Designing a minibinder for a Zooshikella cupin protein

The target is a cupin domain-containing protein from Zooshikella, or possibly one domain of it: MLQKYQQANSGCEGTYYRLVDYVDNIPFKSSFFVVKPGFISRQDQHAAKEIWMVKQGEGLLEYDGQLVPLKAGDTYYFSSNMTHQVRNTGTVDIEIFSTWWD

The starting minibinder: MKKYSMKQKERAFLRLLRRIAKQDPEFAAELEAMGDNLPRIVEVIVEPMADAFQSDEDFINIFGKDLEEIRGESDDEEEQ

In silico complex, binder last:
Amino acid sequence: MLQKYQQANSGCEGTYYRLVDYVDNIPFKSSFFVVKPGFISRQDQHAAKEIWMVKQGEGLLEYDGQLVPLKAGDTYYFSSNMTHQVRNTGTVDIEIFSTWWD
Amino acid sequence: MKKYSMKQKERAFLRLLRRIAKQDPEFAAELEAMGDNLPRIVEVIVEPMADAFQSDEDFINIFGKDLEEIRGESDDEEEQ
């Protein structure tokens, strides 16, 4: 069964998913988060590797210190300790499903 | 429009993991270490993804190529 938790910060809000299944060692965690137009996600850097799957929106992604365009349909892999942050430069919410693991 | 089963969505996500593993040997070793648990691990990741996406169109936008290839293979592409 999935457990959902809501969390909001600085113009960004997300639903966190706890994997509470009978598989004892699920190394992955997941979230679905939104960055509203004109807002920016918190800059993150951590040992966990992370995948972003962009459901909706467009913006500028900080990918390991470089700015690249981000759009719906994109996937991004952040290796360990790679800095990542997205700014919403569009007119609709950016919506991203994320999964990360150590 | 088109609909895909949860198993097709799980297979599409697994294809993404395998593409990443081709570029990251540490992740490739992690996937191999999951062994027989990997199908279940993929299932438990894709369940919340499907909840968040709410429609097959959102999956198609990200995984469309994978999903079309999987549909073409669904009858006979089981490896022995």

All structures and binding effects here come from computation, and none has been measured.

1. In the binder's fourth helix, Asn61 grazes target Lys55 and Gly73, and Phe63 grazes target Met53. Is predicted binding tighter or looser after N61D/F63S? Much looser, so the starting design remains the parent sequence. Asp61 only brushes target Gly73, Ser63 has no lasting contact, and binder Ile62 leaves target Val54. Removing the ring may unsettle this helix, though the small contact changes hardly explain so large a loss.

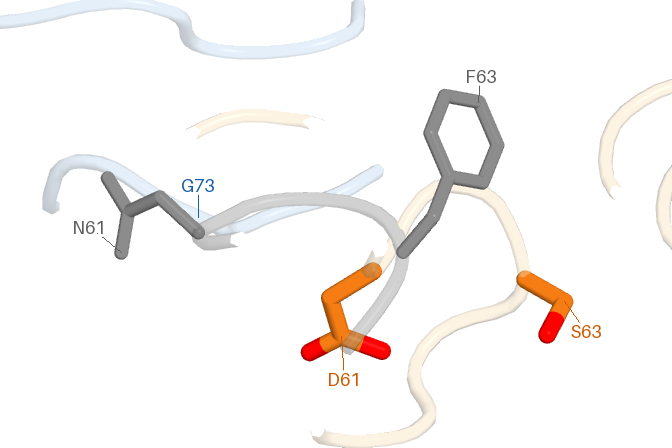
N61D/F63S near target Gly73, with the old binder laid onto the new pose; old side chains are gray, new ones orange and target residues blue. Only one of the repeated predictions is pictured each time, with dashes for its possible hydrogen bonds; the text follows the consensus of the predictions, so the two can differ.

2. In the binder's third helix, Arg40 rests on target Val23 and Glu47 on target Leu2. Does R40K/E47P bring about stronger predicted binding than the parent sequence has? No, binding weakens, and the pair is dropped. Neither new residue keeps a steady hold on the target. Proline lacks the backbone NH needed for helical hydrogen bonding, so it may distort the helix.

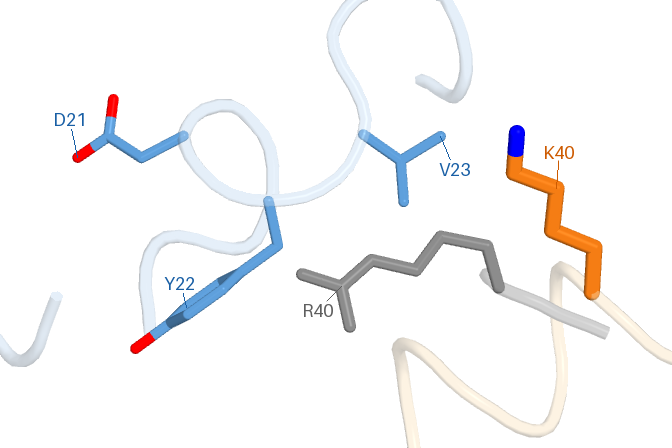
R40K beside target Asp21, Tyr22 and Val23.

3. Along that helix, binder Asn37 has no regular partner, while Pro48 lies against target Leu2, Tyr17 and Phe97. Could you tell me whether N37R/P48A tends to improve or spoil binding? It is predicted to improve it, and this mutant becomes the parent sequence. Arg37 hydrogen-bonds to the backbone of target Asp24, and Ala48 keeps the contacts with target Tyr17 and Phe97. The added bond, a more regular helix without proline, or both could be responsible.

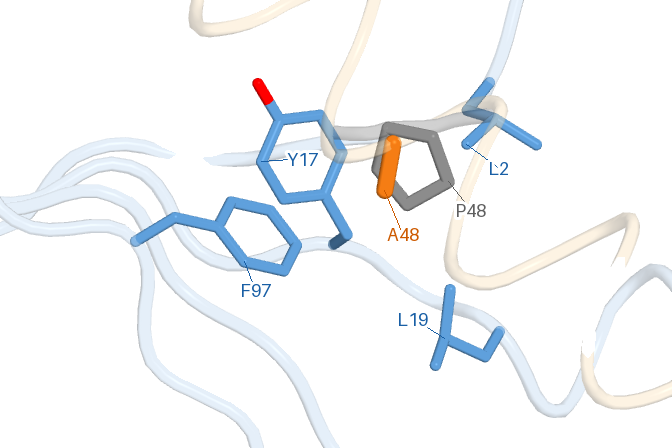
P48A among target Leu2, Tyr17, Leu19 and Phe97.

4. Ile20, in the binder's first helix, meets target Ile51 and Tyr77; Phe27, in its second, meets target Phe28 and Trp101. Tighter or looser after I20M/F27W? Looser, by prediction, so neither is kept. Met20 touches target Thr75 and Tyr77, and Trp27 spans target Ile51, Tyr77 and Trp101. Binder Asp24 loses its hydrogen bond to target Tyr77, and binder Glu26 its salt bridge to target Lys49. The larger ring may crowd these polar pairs apart.

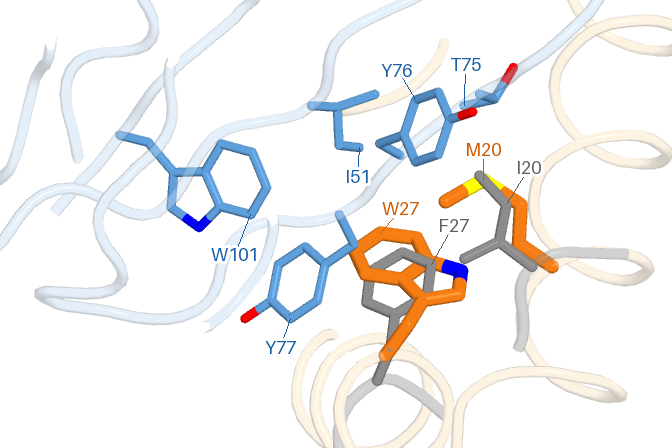
I20M/F27W near target Ile51, Thr75, Tyr77 and Trp101, with the old binder laid onto the new pose.

5. Binder Met34, in the second helix, covers target Pro27 and Phe28; Met49, in the third, covers target Met53 and Phe97. Does M34W/M49F strengthen binding? No, modelled binding weakens sharply, and the parent sequence stands. Trp34 contacts target Phe28 and Trp101, and Phe49 keeps the old partners, but binder Asp51 loses a salt bridge to target Lys4. Rigid rings may fit these spaces less well than flexible methionines.

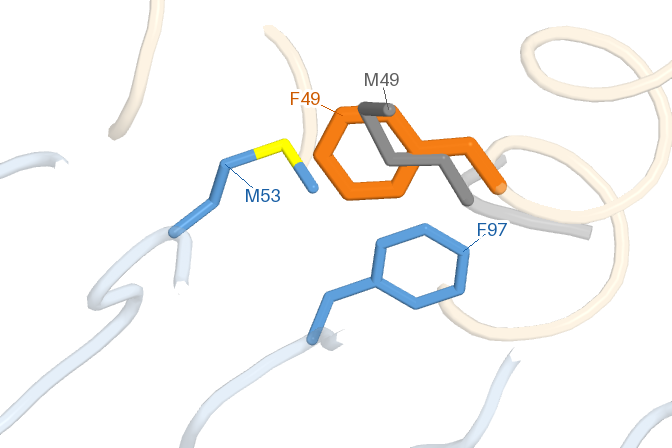
M49F against target Met53 and Phe97.

6. Binder Glu47 now only skims target Leu2, and Ala48 sits on target Tyr17 and Phe97. Would you expect E47R/A48R to improve or spoil binding? It seems to do neither in the model and is not adopted. Arg47 finds no steady partner. Arg48 touches target Ile26 and Phe97 and hydrogen-bonds to target Ser30 and the Phe28 backbone. Losses elsewhere, including binder Arg37's hydrogen bond, may cancel these gains.

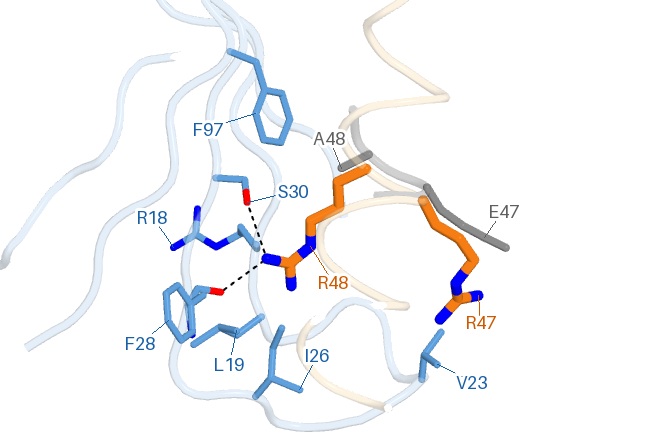
E47R/A48R near target Leu19, Ile26, Phe28, Ser30 and Phe97.

7. Leu16, in the binder's first helix, leans on target Thr75, and binder Phe63 on target Met53. Does binding come out tighter or looser with L16P/F63H? Far looser in the prediction, and both are discarded. Pro16 and His63 each touch target Met53, but binder Met49 loses it. Proline may disrupt the helix, and a more polar ring may suit this greasy patch poorly.

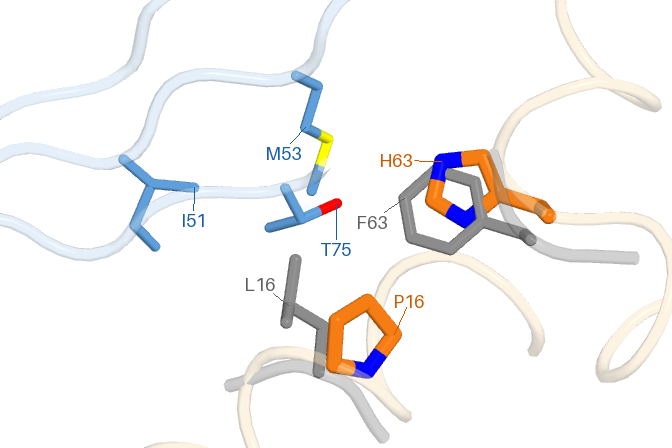
L16P/F63H around target Ile51, Met53 and Thr75.

8. Binder Ile20 contacts target Ile51 and Tyr77, while Asn61 just reaches target Gly73. Does I20L/N61L give stronger binding than the parent sequence? Yes, stronger binding is predicted, and both replacements are carried forward. Leu20 keeps the same partners, and Leu61 settles against target Ala72 and Gly73, although binder Ile62 lets go of the latter. The added nonpolar cover may help, as may leucine's liking for helices.

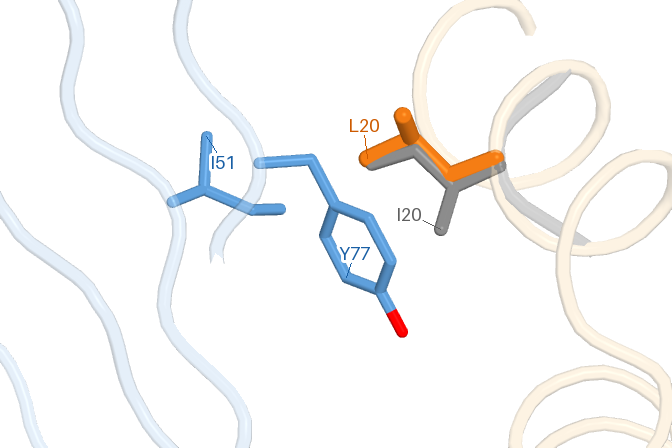
I20L next to target Ile51 and Tyr77.

9. Binder Leu16 touches target Thr75, and Phe27 now lies against target Lys49 and Trp101. Could you say whether L16Q/F27K helps or harms binding? It is predicted to harm it greatly, so neither stays. Gln16 hydrogen-bonds to target Thr75, and Lys27 shifts to target Tyr77. The links from binder Asp24 to target Tyr77 and binder Glu26 to target Lys49 lose their polar bonds. A positive charge near target Lys49 is plausibly unwelcome, and both replacements remove nonpolar surface.

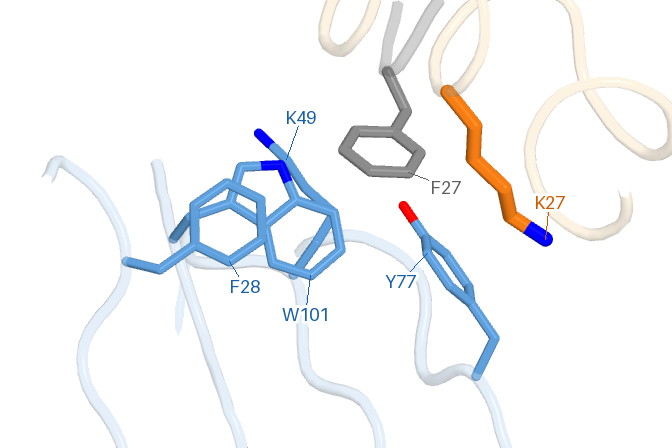
F27K near target Phe28, Lys49, Tyr77 and Trp101.

10. Binder Ala48 rests on target Tyr17 and Phe97, and Ile62, in the fourth helix, on target Met53 and Val54. Tighter or looser after A48T/I62S? Much looser, as computed, and the mutant is set aside. Thr48 keeps its partners and adds target Leu2, but Ser62 only grazes target Met53 and Gly73, and binder Leu61 loses its contacts. The fourth helix probably loses an anchor, though threonine's poor fit in helices could contribute.

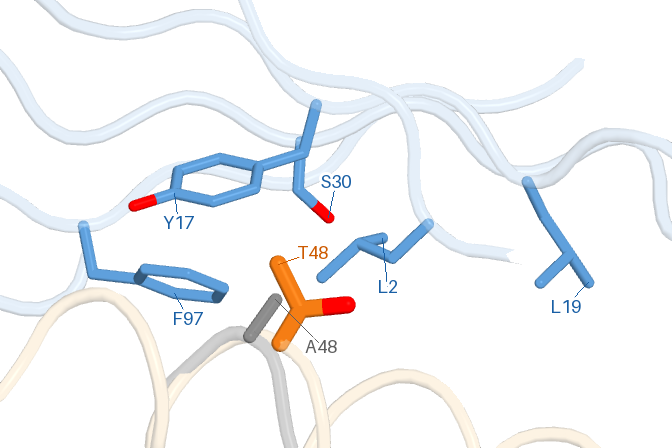
A48T among target Leu2, Tyr17, Leu19, Ser30 and Phe97.

11. In the binder's third helix, Val44 nestles among target Leu19, Tyr22 and Val23. Ala52 touches target Phe32 and Phe97 while its backbone hydrogen-bonds to target Tyr17. Does V44M/A52Y bring about stronger binding? No, predicted binding falls steeply, and the parent sequence is retained. Met44 trades its partners for target Ile26, and Tyr52 adds target Lys55 but loses the backbone bond. Binder Arg37 and Arg40 also lose contacts, suggesting that the extra bulk displaces the helix.

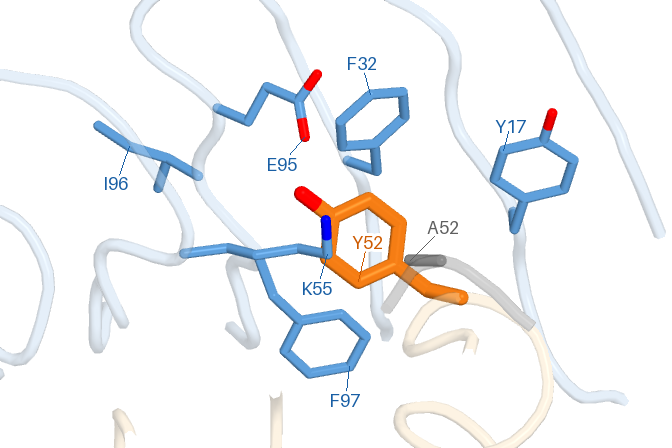
A52Y near target Tyr17, Phe32, Lys55 and Phe97.

12. Phe13, in the binder's first helix, touches target Met53. Glu30, in its second, forms a salt bridge with target Lys49 and a hydrogen bond with target Trp101. Is F13Y/E30M likely to improve or spoil binding? The model has it spoiling it, so the pair is left behind. Tyr13 still meets target Met53, and Met30 lies against target Pro27, Phe28 and Trp101. That nonpolar contact apparently fails to repay the lost polar bonds, though the tyrosine hydroxyl may also carry a cost.

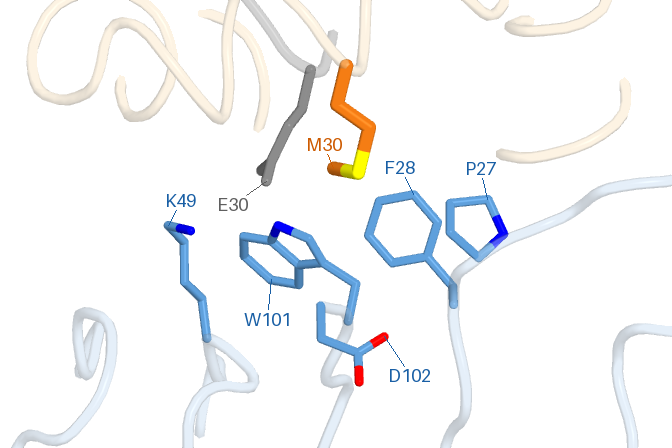
E30M near target Pro27, Phe28, Lys49 and Trp101.

13. Binder Leu20 sits against target Ile51 and Tyr77, and Arg40 against target Val23. Tighter or looser with L20M/R40A? Neither, really, in the prediction, and the parent sequence is unchanged. Met20 extends its reach to target Thr75 and Tyr76, while Ala40 only brushes target Val23. Either both positions are tolerant, or a gain at one offsets a loss at the other.

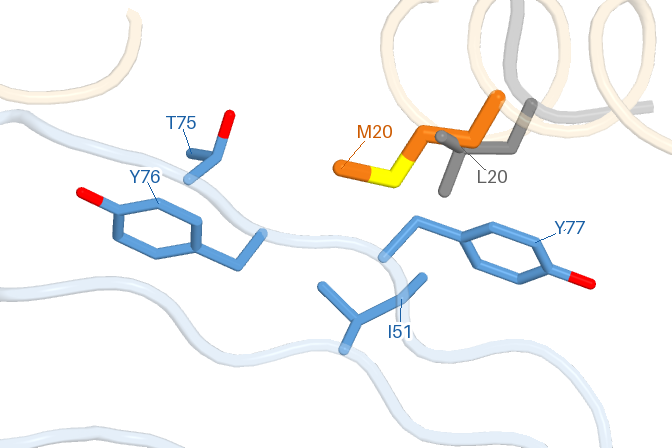
L20M beside target Ile51, Thr75, Tyr76 and Tyr77.

14. Asp24, in the loop after the binder's first helix, touches and hydrogen-bonds to target Tyr77; binder Arg40 contacts target Val23. Does D24I/R40M make binding stronger? No, weaker binding is predicted, and neither is retained. Ile24 still touches target Tyr77 but cannot bond through its side chain, and Met40 moves to target Ile26. Binder Glu26 takes over the bond to target Tyr77 and abandons target Lys49, while binder Arg37 loses its hydrogen bond. This thinning of polar links may explain the decline.

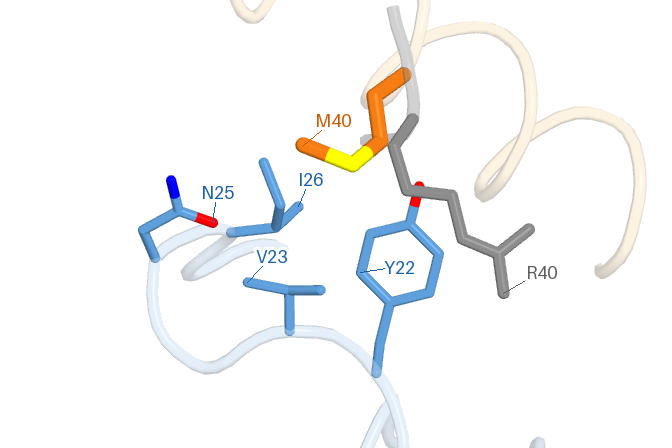
R40M near target Tyr22, Val23, Asn25 and Ile26.

15. Binder Phe27 meets target Lys49 and Trp101, and Asp58, in the fourth helix, meets target Lys55. Could you let me know whether F27A/D58S improves or spoils binding? It appears to do neither in the model, so it is not taken up. Ala27 keeps target Lys49, Ser58 keeps target Lys55, and binder Glu30 gains close contact with target Lys49 and Trp101. The ring and the acid both seem dispensable, perhaps because neighbours compensate.

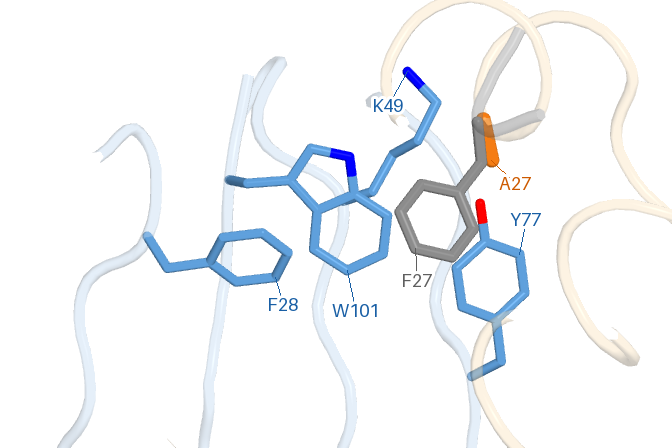
F27A near target Phe28, Lys49, Tyr77 and Trp101.

16. Glu26, in the binder's second helix, forms a salt bridge with target Lys49. Binder Ala52 touches target Phe32 and Phe97, with a backbone bond to target Tyr17. Tighter or looser after E26L/A52S? Looser, by prediction, and both are dropped. Leu26 has no lasting contact; Ser52 hydrogen-bonds to target Tyr17 and keeps target Phe32 but loses Phe97. The missing salt bridge is a likely cost, as is a hydroxyl among aromatic rings.

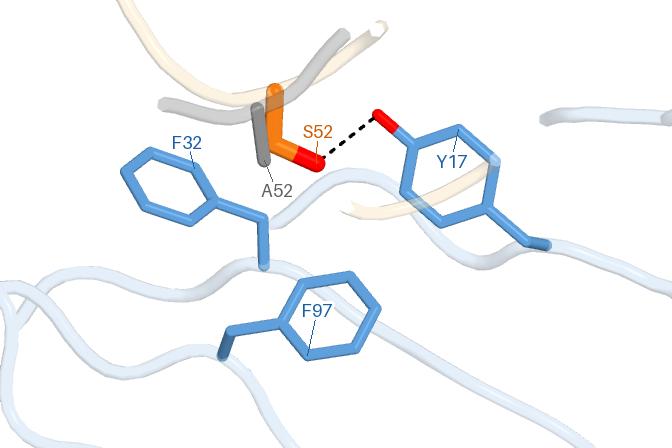
A52S among target Tyr17, Phe32 and Phe97.

17. Binder Phe27 still lies on target Lys49 and Trp101, and Asp58 on target Lys55. Does F27V/D58A bring about stronger binding than the parent sequence has? Yes, stronger binding is predicted, and both are kept. Val27 touches target Lys49, Tyr77 and Trp101, Ala58 stays against target Lys55, and binder Ile62 regains target Gly73. Valine may fill its site better than alanine without the bulk of a ring, and Ala58 may steady its helix; the two effects cannot be separated.

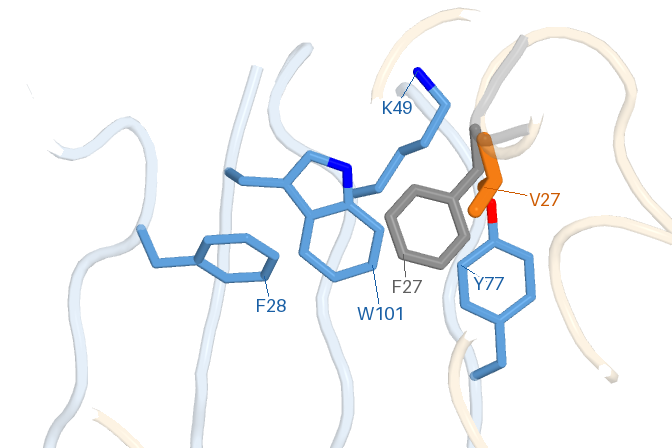
F27V near target Phe28, Lys49, Tyr77 and Trp101.

The best design carries I20L/F27V/N37R/P48A/D58A/N61L and is predicted to bind far better than the start, with a confidently modelled interface: MKKYSMKQKERAFLRLLRRLAKQDPEVAAELEAMGDRLPRIVEVIVEAMADAFQSDEAFILIFGKDLEEIRGESDDEEEQ

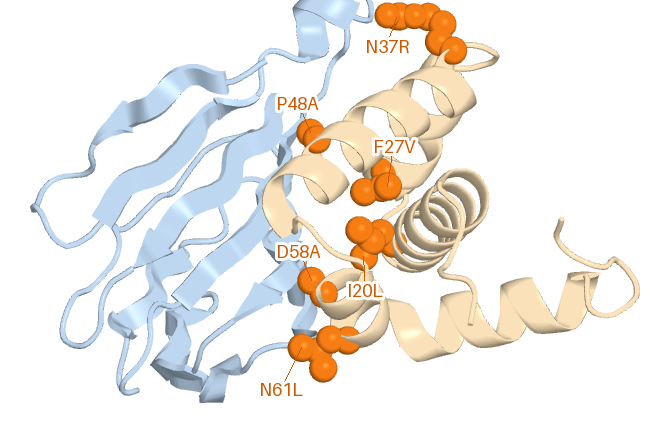
The whole final complex, with the target pale blue, the binder pale orange and side chains that differ from the start as orange spheres.

What does this target want from a binder? Since every mutant changes two positions, preferences at single sites are inferences. The predictions favor nonpolar cover across the target's strands: binder Phe13, Met49, Ile62 and Phe63 around target Met53, and binder Leu16 and Leu20 over target Ile51, Thr75 and Tyr77. Binder Ile45 and Phe53 add cover at target Phe97, and alanines at binder positions 48 and 52 fit against target Tyr17 and Phe97. Modest nonpolar side chains suit binder position 27 beside target Trp101, 44 beside target Leu19, Tyr22 and Val23, and 61 beside target Ala72 and Gly73. Binder position 58 needs no charge.

Around that core, the predictions favor acids at binder positions 26 and 30 for target Lys49, with hydrogen bonds from binder Asp24 to target Tyr77, binder Arg37 to the target Asp24 backbone, and binder Asp51 to target Tyr17. They disfavor prolines within the binder's helices, polar residues at its positions 16, 62 and 63, lysine or tryptophan at 27, added bulk at 34, 44, 49 and 52, and nonpolar replacements for its acids at 24, 26 and 30.